# Mutating a minibinder against a Mycoplasmopsis PTS EIIB type-1 domain-containing protein

The target was a PTS EIIB type-1 domain-containing protein from Mycoplasmopsis.

Target sequence: MTTGDKWKIATLTIFTLGFCWVYWSVKNKKVKKLKKGEINKLDSSMDTLELINLLGGKSNISSVSNTISRIKVIINDKSIVQKDKLEQLKYVSGIMISSNNVSLVVGDYAKKLSEELNNEIAK

Starting binder sequence: SLEAEIFKLLEKHFKFLENIFKSANKNSKKAKEIVKSFAKIIHETFKAPVEKLGIFSEEFIKDMDELKEEFLKVIDELN

The predicted pose of the binder on its target:
Amino acid sequence: MTTGDKWKIATLTIFTLGFCWVYWSVKNKKVKKLKKGEINKLDSSMDTLELINLLGGKSNISSVSNTISRIKVIINDKSIVQKDKLEQLKYVSGIMISSNNVSLVVGDYAKKLSEELNNEIAK
Amino acid sequence: SLEAEIFKLLEKHFKFLENIFKSANKNSKKAKEIVKSFAKIIHETFKAPVEKLGIFSEEFIKDMDELKEEFLKVIDELN
């Protein structure tokens, strides 16, 4: 079996699982319509100082912004970012690091966490 | 939330592609293009039902597009 065949199989598997997952999630959405308010405070496990340290410190952070589900952190030097420890944070579901950007999938806390990080950095 | 679960799953698929690329015998330009092609397919596979269901905001769909672009950049930088 060639490398190309393995890639084709992986793609087909991912396509099937992704589609079924979205369909199933929509069918179960009726479950809870509930978390509608904006999140006004962080969960107790979310330590902004720890997060800043894992990102390489205040000096390594150029800017912090957010989307609906992600924090986007512009960094100076990705080599001092502690990727493995960031991935171990319970509130981080995923991480993507490029040469100038660390993107953390944090879910519904994205806006509030971004705000608290900016507040801490400004101190 | 449902948006967070979709992003988590999409990022896991991208992480799987990254790991396969790193496991390749050689980090070549051709291997990068193959991985980037798969990333685009995965993105469209997730995006199509998200758009068809019509319950997700344009901001969420834009965020999915941005996640893919960020991943493509990560692969390009793995030289």

All structures here, and every judgment of a mutation's effect on binding, were computed rather than measured.

## Step 1: S57L

The S57L variant was predicted to engage the target less strongly than the starting design. Binder S57, in the loop before helix 3, only grazed target I68. The variant could not be placed reliably, so contacts offered no explanation, though the loop may have preferred a small polar residue. The starting sequence remained the working design.

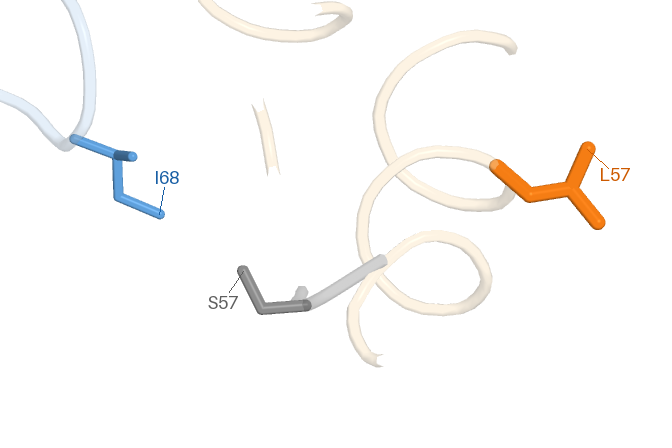
S57L near target I68, with the variant laid onto the earlier pose (old side chain gray, new one orange, target residues blue). Here and below, any dashes link polar atoms that lie close in one sampled model; only those that persist from model to model count as bonds in the text.

## Step 2: E11Y

Within the binder, E11Y greatly increased predicted affinity. On helix 1, E11 had rested against target G94 alone. Y11 kept that contact, reached target M96 and V105, and hydrogen-bonded to the backbone of target I95. This largely nonpolar strand surface probably suited an aromatic ring with a polar tip better than a carboxylate, which is costly to bury. E11Y entered the working design.

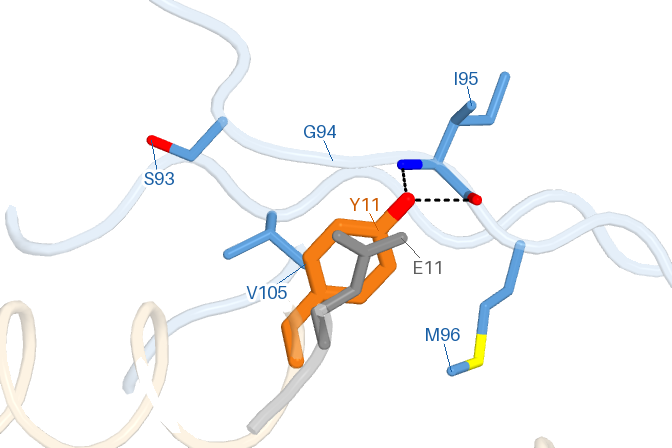
E11Y with target S93, G94, I95, M96 and V105.

## Step 3: E5K and D63N

The computed verdict on E5K with D63N was a large loss. Binder E5, on helix 1, had no stable partner at this stage. D63, on helix 3, hydrogen-bonded to target T67 and the S69 backbone and formed a salt bridge with target R70.

The variant had no trustworthy pose. Neutral asparagine cannot make that salt bridge, so D63N is the likelier culprit, but the mutations were not separated. Both were dropped.

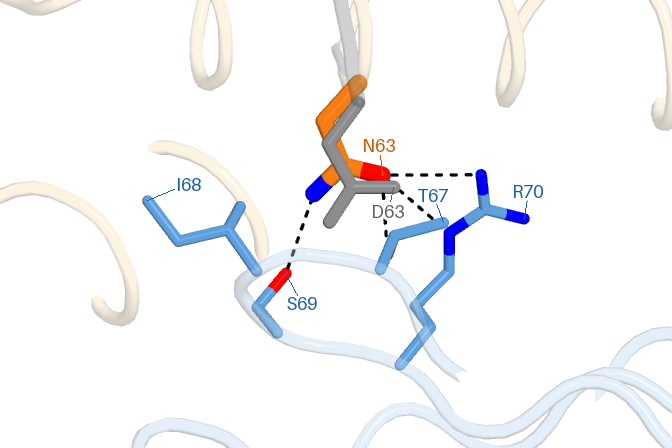
D63N with target T67, I68, S69 and R70.

## Step 4: I41K

When I41K went into the binder, predicted affinity held. Neither side chain at this helix 2 position made lasting contact with the target, which may be why the charge was tolerated. Binder Y11 settled against target I95 without evident benefit, and the mutation was not kept.

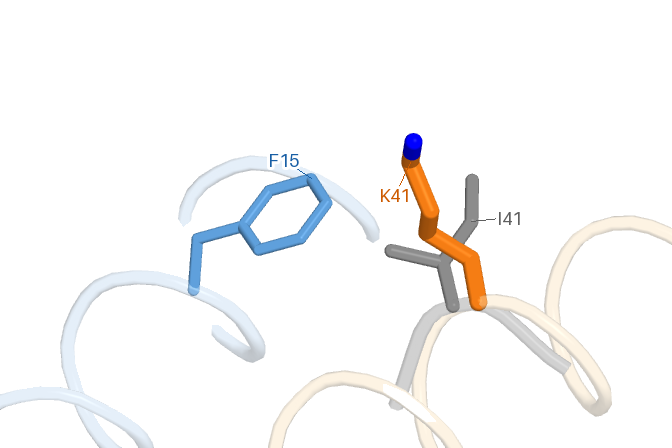
I41K with target F15.

## Step 5: K73L

K73L yielded a binder expected to grip about as firmly as the working design. K73, on helix 3, had only brushed target S98, and leucine found no consistent partner. There was apparently little to lose, and K73 stayed.

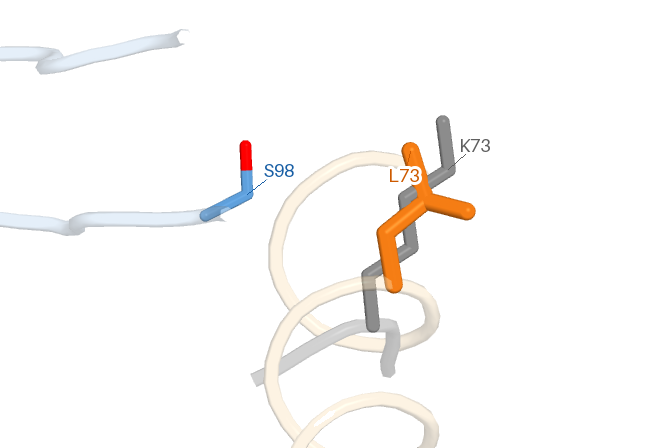
K73L with target S98.

## Step 6: F7I

For F7I, the prediction was improved binding. On helix 1, F7 had lain against target S69, R70 and V105, whereas I7 touched only R70. The pose shifted, bringing binder A4 against target G107 and binder L67 against target R70. Binder D63 moved its hydrogen bond from the backbone of target S69 to the side chain, while binder E66 lost its salt bridge to target R70.

The smaller residue may have let the surrounding helices seat better, despite making less contact itself. F7I was carried forward.

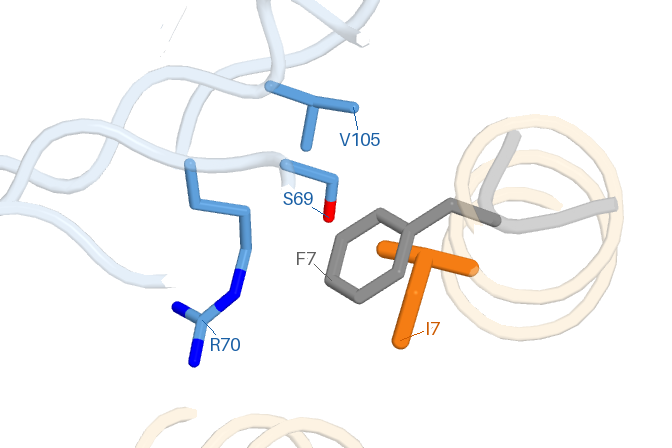
F7I with target S69, R70 and V105.

## Step 7: L2M and F38R

The variant carrying L2M and F38R engaged the target more strongly in the model than the working design did. Near the start of helix 1, L2 had lacked a regular partner, while M2 reached S25 and V26 on a target helix. Position 38, on binder helix 2, made no persistent contact before or after.

Methionine's longer, flexible side chain is a plausible explanation, although the credit cannot be divided. Both mutations joined the working design.

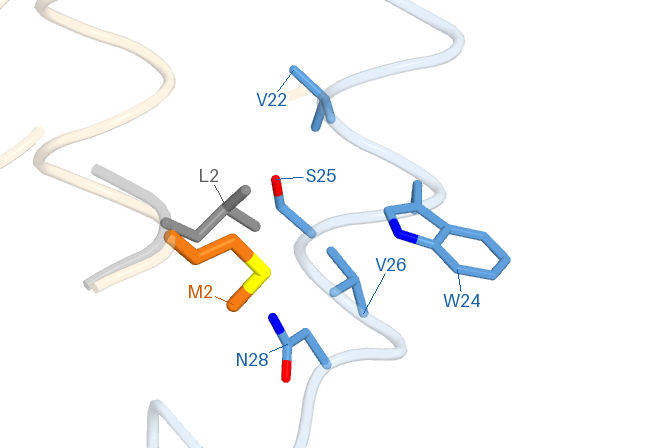
L2M with target V22, W24, S25, V26 and N28.

## Step 8: I20V, I41S and F71W

Together, I20V, I41S and F71W did not appreciably alter predicted affinity. Binder positions 20 (helix 1) and 41 (helix 2) remained unengaged, and W71 on helix 3 leaned on target M96 as F71 had.

In a shifted pose, binder I7 met target S69, binder E66 regained its salt bridge to target R70, and binder E70 reached target M96. However, binder F14 left M96, and binder K73 left target S98 and N100. These trades may have cancelled out, and none of the mutations was kept.

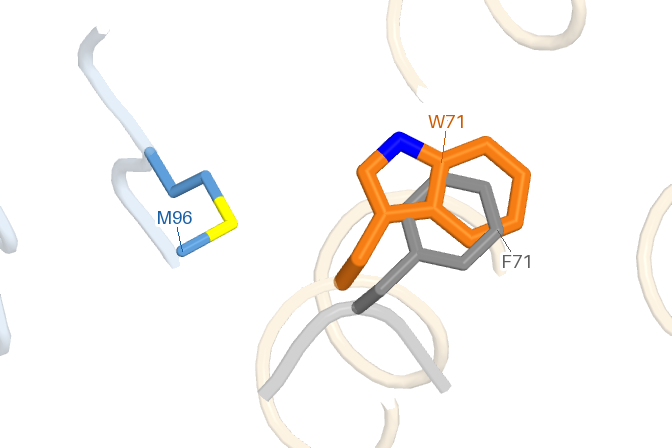
F71W with target M96.

## Step 9: F60M and K73A

The computed call for F60M with K73A, both on helix 3, was essentially no change. M60 sat against target I68, which F60 had only skimmed, while A73 gave up lysine's contact with target S98 and hydrogen bond to target N100. The pose also moved, bringing binder I7 onto target S69. Either these effects balanced or each mattered little. The working design stood.

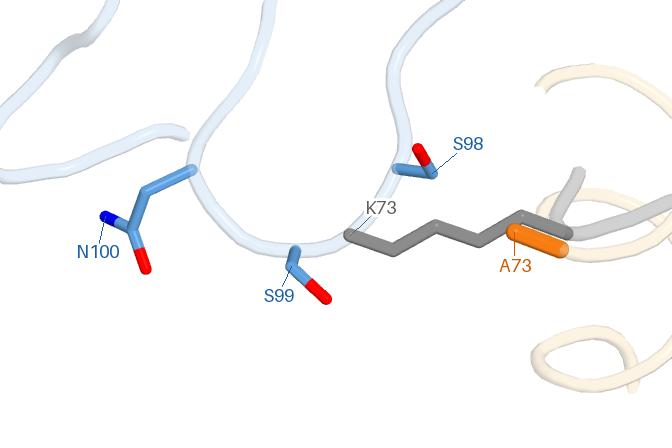
K73A with target S98, S99 and N100.

## Step 10: T45S

With T45S in the binder, modelled affinity stayed level. T45, on helix 2, had no dependable contact, and the smaller serine merely grazed target T13. Binder D63 slipped off target I68 at no apparent cost. Threonine's methyl group seemed unimportant here, and T45S was left out.

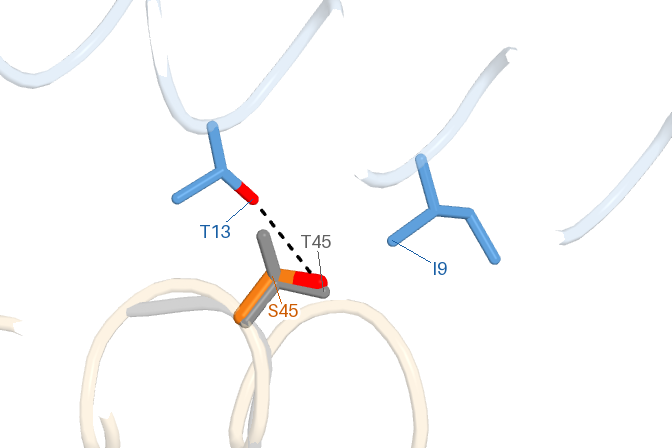
T45S with target I9 and T13, the old binder laid onto the new pose.

## Step 11: L53E

L53E gave a binder predicted to hold the target about as firmly as the working design. L53, on helix 2, had lightly touched target V22. The pose shifted and glutamate found no stable partner, suggesting that leucine's contact had contributed little. The mutation was set aside.

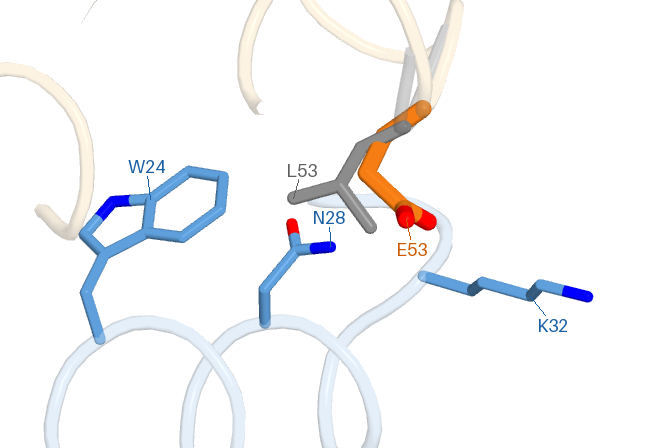
L53E with target W24, N28 and K32, the old binder laid onto the new pose.

## Step 12: P49E

For P49E, predicted binding came back about unchanged. P49, on helix 2, had not consistently met the target, whereas E49 lay against target F19. Binder D63 lost contact with target I68. Replacing proline can regularize a helix, but a charged side chain is a modest partner for an aromatic ring, which may have limited any benefit. P49 stayed.

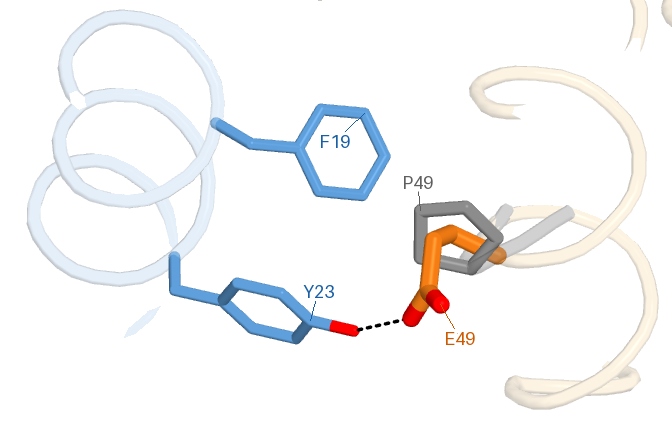
P49E with target F19 and Y23.

## Step 13: L53N

The L53N variant was predicted to engage the target about as strongly as the working design. As the pose shifted, N53 met target V26 in place of leucine's faint touch on V22, and binder P49 reached target Y23. With leucine, glutamate and asparagine faring alike, this position seemed to carry little load. L53N was not adopted.

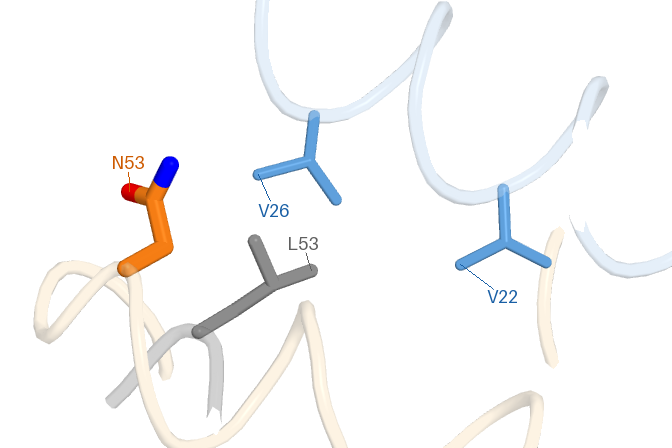
L53N with target V22 and V26.

## Step 14: H13N and T45S

H13N with T45S left computed affinity about where it was. Binder position 13, on helix 1, was unengaged with either residue, and S45 only brushed target G18 and F19. Along helix 2, binder F46, P49 and L53 picked up target G18, V22 and V26, respectively. The extra contact brought no evident reward, and neither mutation was retained.

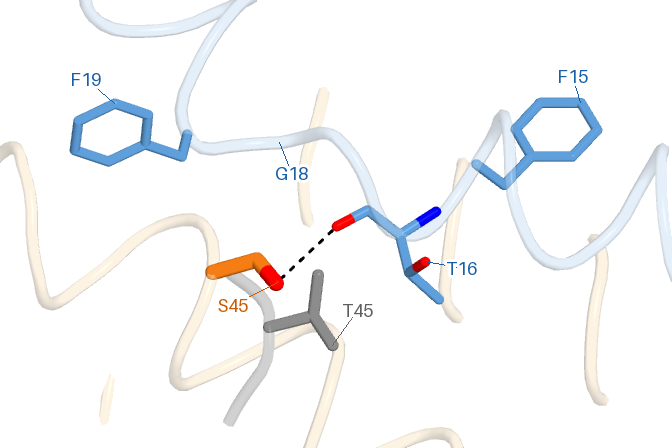
T45S with target F15, T16, G18 and F19.

## Step 15: I20W

The predicted result for I20W was no real change. Like isoleucine, tryptophan made no sustained target contact from this helix 1 position, and binder D63 again lost touch with target I68. Added bulk presumably offered little without a surface to cover, so I20 remained.

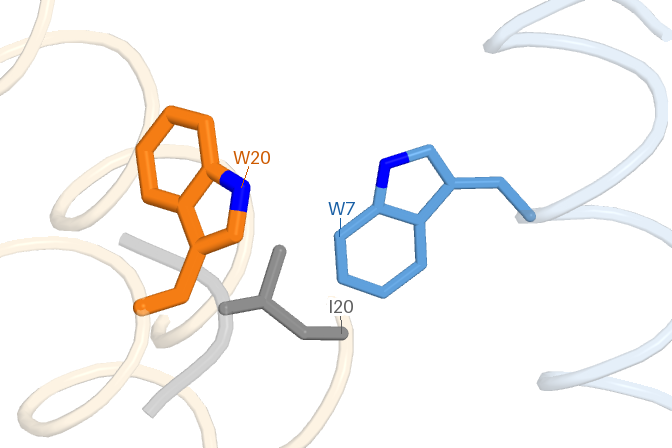
I20W with target W7.

## Step 16: E5I, E18D and I42N

When E5I, E18D and I42N went in together, predicted affinity fell. On helix 1, I5 rested on target W21 just as E5 by now did, and position 18 remained unengaged. On helix 2, N42 grazed target T11, where I42 had had no steady partner.

Binder S1, M2 and L53 gained contacts with target L34, V31 and V22, respectively. But binder D63 lost target I68 and its hydrogen bond to S69, and binder E70 lost its salt bridge to target K72. Those polar losses may have outweighed the new packing, though no single mutation can be blamed. All were discarded.

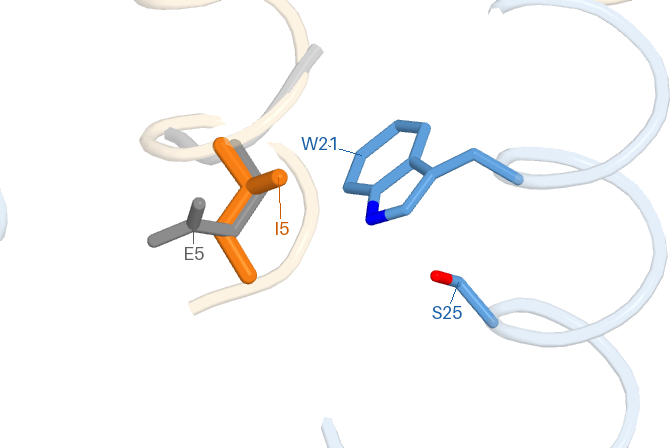
E5I with target W21 and S25.

## Step 17: L9V, H13N and F60L

L9V, H13N and F60L yielded a binder expected to grip more firmly than the working design. On helix 1, V9 reached target W21 and N13 reached target I14, where neither predecessor had held a contact. On helix 3, L60 nestled against target I68, which F60 had only skimmed.

Smaller side chains may have allowed a closer fit. H13N had brought no gain alongside T45S, nor had fuller contact with target I68 in step 9, so the benefit may have depended on L9V or on the combination. All three were carried forward.

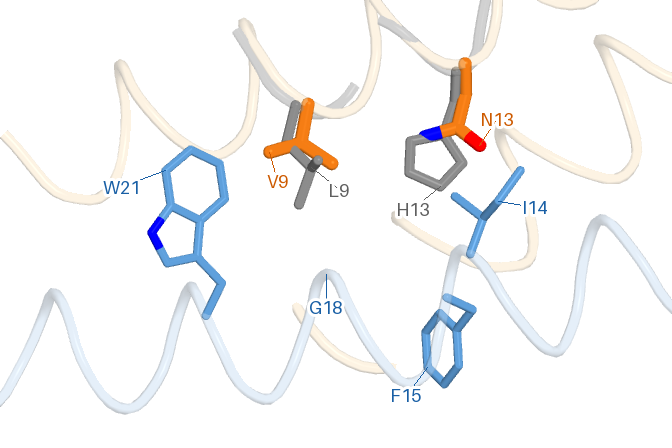
L9V and H13N with target I14, F15, G18 and W21.

## Step 18: S1R, M2L and E70K

For S1R, M2L and E70K, the prediction was much weaker binding than the working design's. At the binder's N-terminus, S1 had hydrogen-bonded to target D108 through both backbone and side chain, while R1 scarcely reached it. M2 had covered target V22 and V26, while L2 only grazed V26.

On helix 3, E70 had formed salt bridges with target R70 and K72 and a hydrogen bond to target S103. K70 instead touched target M96 and hydrogen-bonded to target S98 and the N101 backbone. Binder E66 regained its bridge to target R70, but binder I7, Y11 and K73 lost packing against target R70, I95 and S98, respectively.

Reversing a charge beside a basic patch probably hurt, although every mutated position lost interactions. None of the mutations was kept.

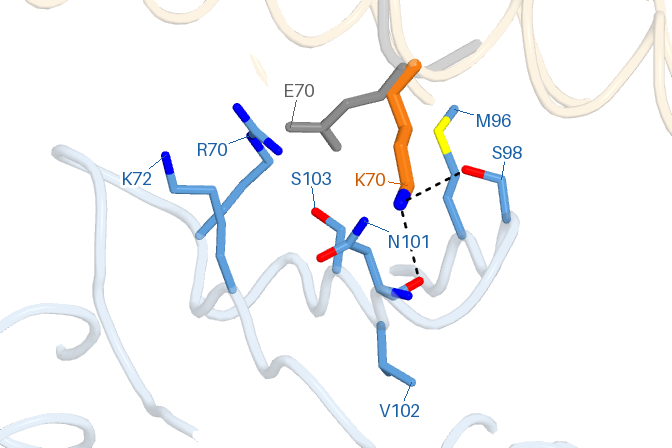
E70K with target R70, K72, M96, S98, N101 and S103.

## The resulting design

The best design came from step 17 and carried L2M, F7I, L9V, E11Y, H13N, F38R and F60L. It was predicted to bind far better than the start, with a confidently modelled interface.

Final binder sequence: SMEAEIIKVLYKNFKFLENIFKSANKNSKKAKEIVKSRAKIIHETFKAPVEKLGIFSEELIKDMDELKEEFLKVIDELN

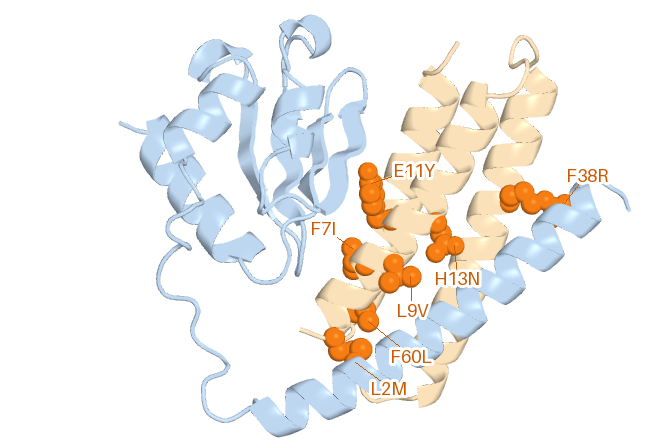
The whole final complex, with the target pale blue, the binder pale orange and side chains that differ from the start as orange spheres.

## What this target wants from a binder

The predictions favored tyrosine at binder position 11, covering target G94, I95, M96 and V105 while hydrogen-bonding to the strand backbone. This was the largest gain from a single mutation. Nonpolar binder residues F14, L67 and F71 also gathered around target M96, and at position 7 isoleucine was preferred over the bulkier phenylalanine.

The models also favored an acidic face on helix 3, with binder D63, E66 and E70 opposite target R70 and K72. Supported only in combination were methionine at binder position 2 against target V22 and V26, and the compact V9, N13 and L60 against target W21, I14 and I68. R38 arrived with M2 and ended up on target W7, but its own contribution was never isolated.

The predictions argued against leucine at loop position 57. With less certainty about individual blame, they also argued against neutralizing binder D63, reversing the charge of E70, giving up the hydrogen bonds from S1 to target D108, or combining E5I, E18D and I42N. The substitutions tried at binder positions 20, 41, 45, 49, 53 and 73 made little predicted difference, even when they added contacts.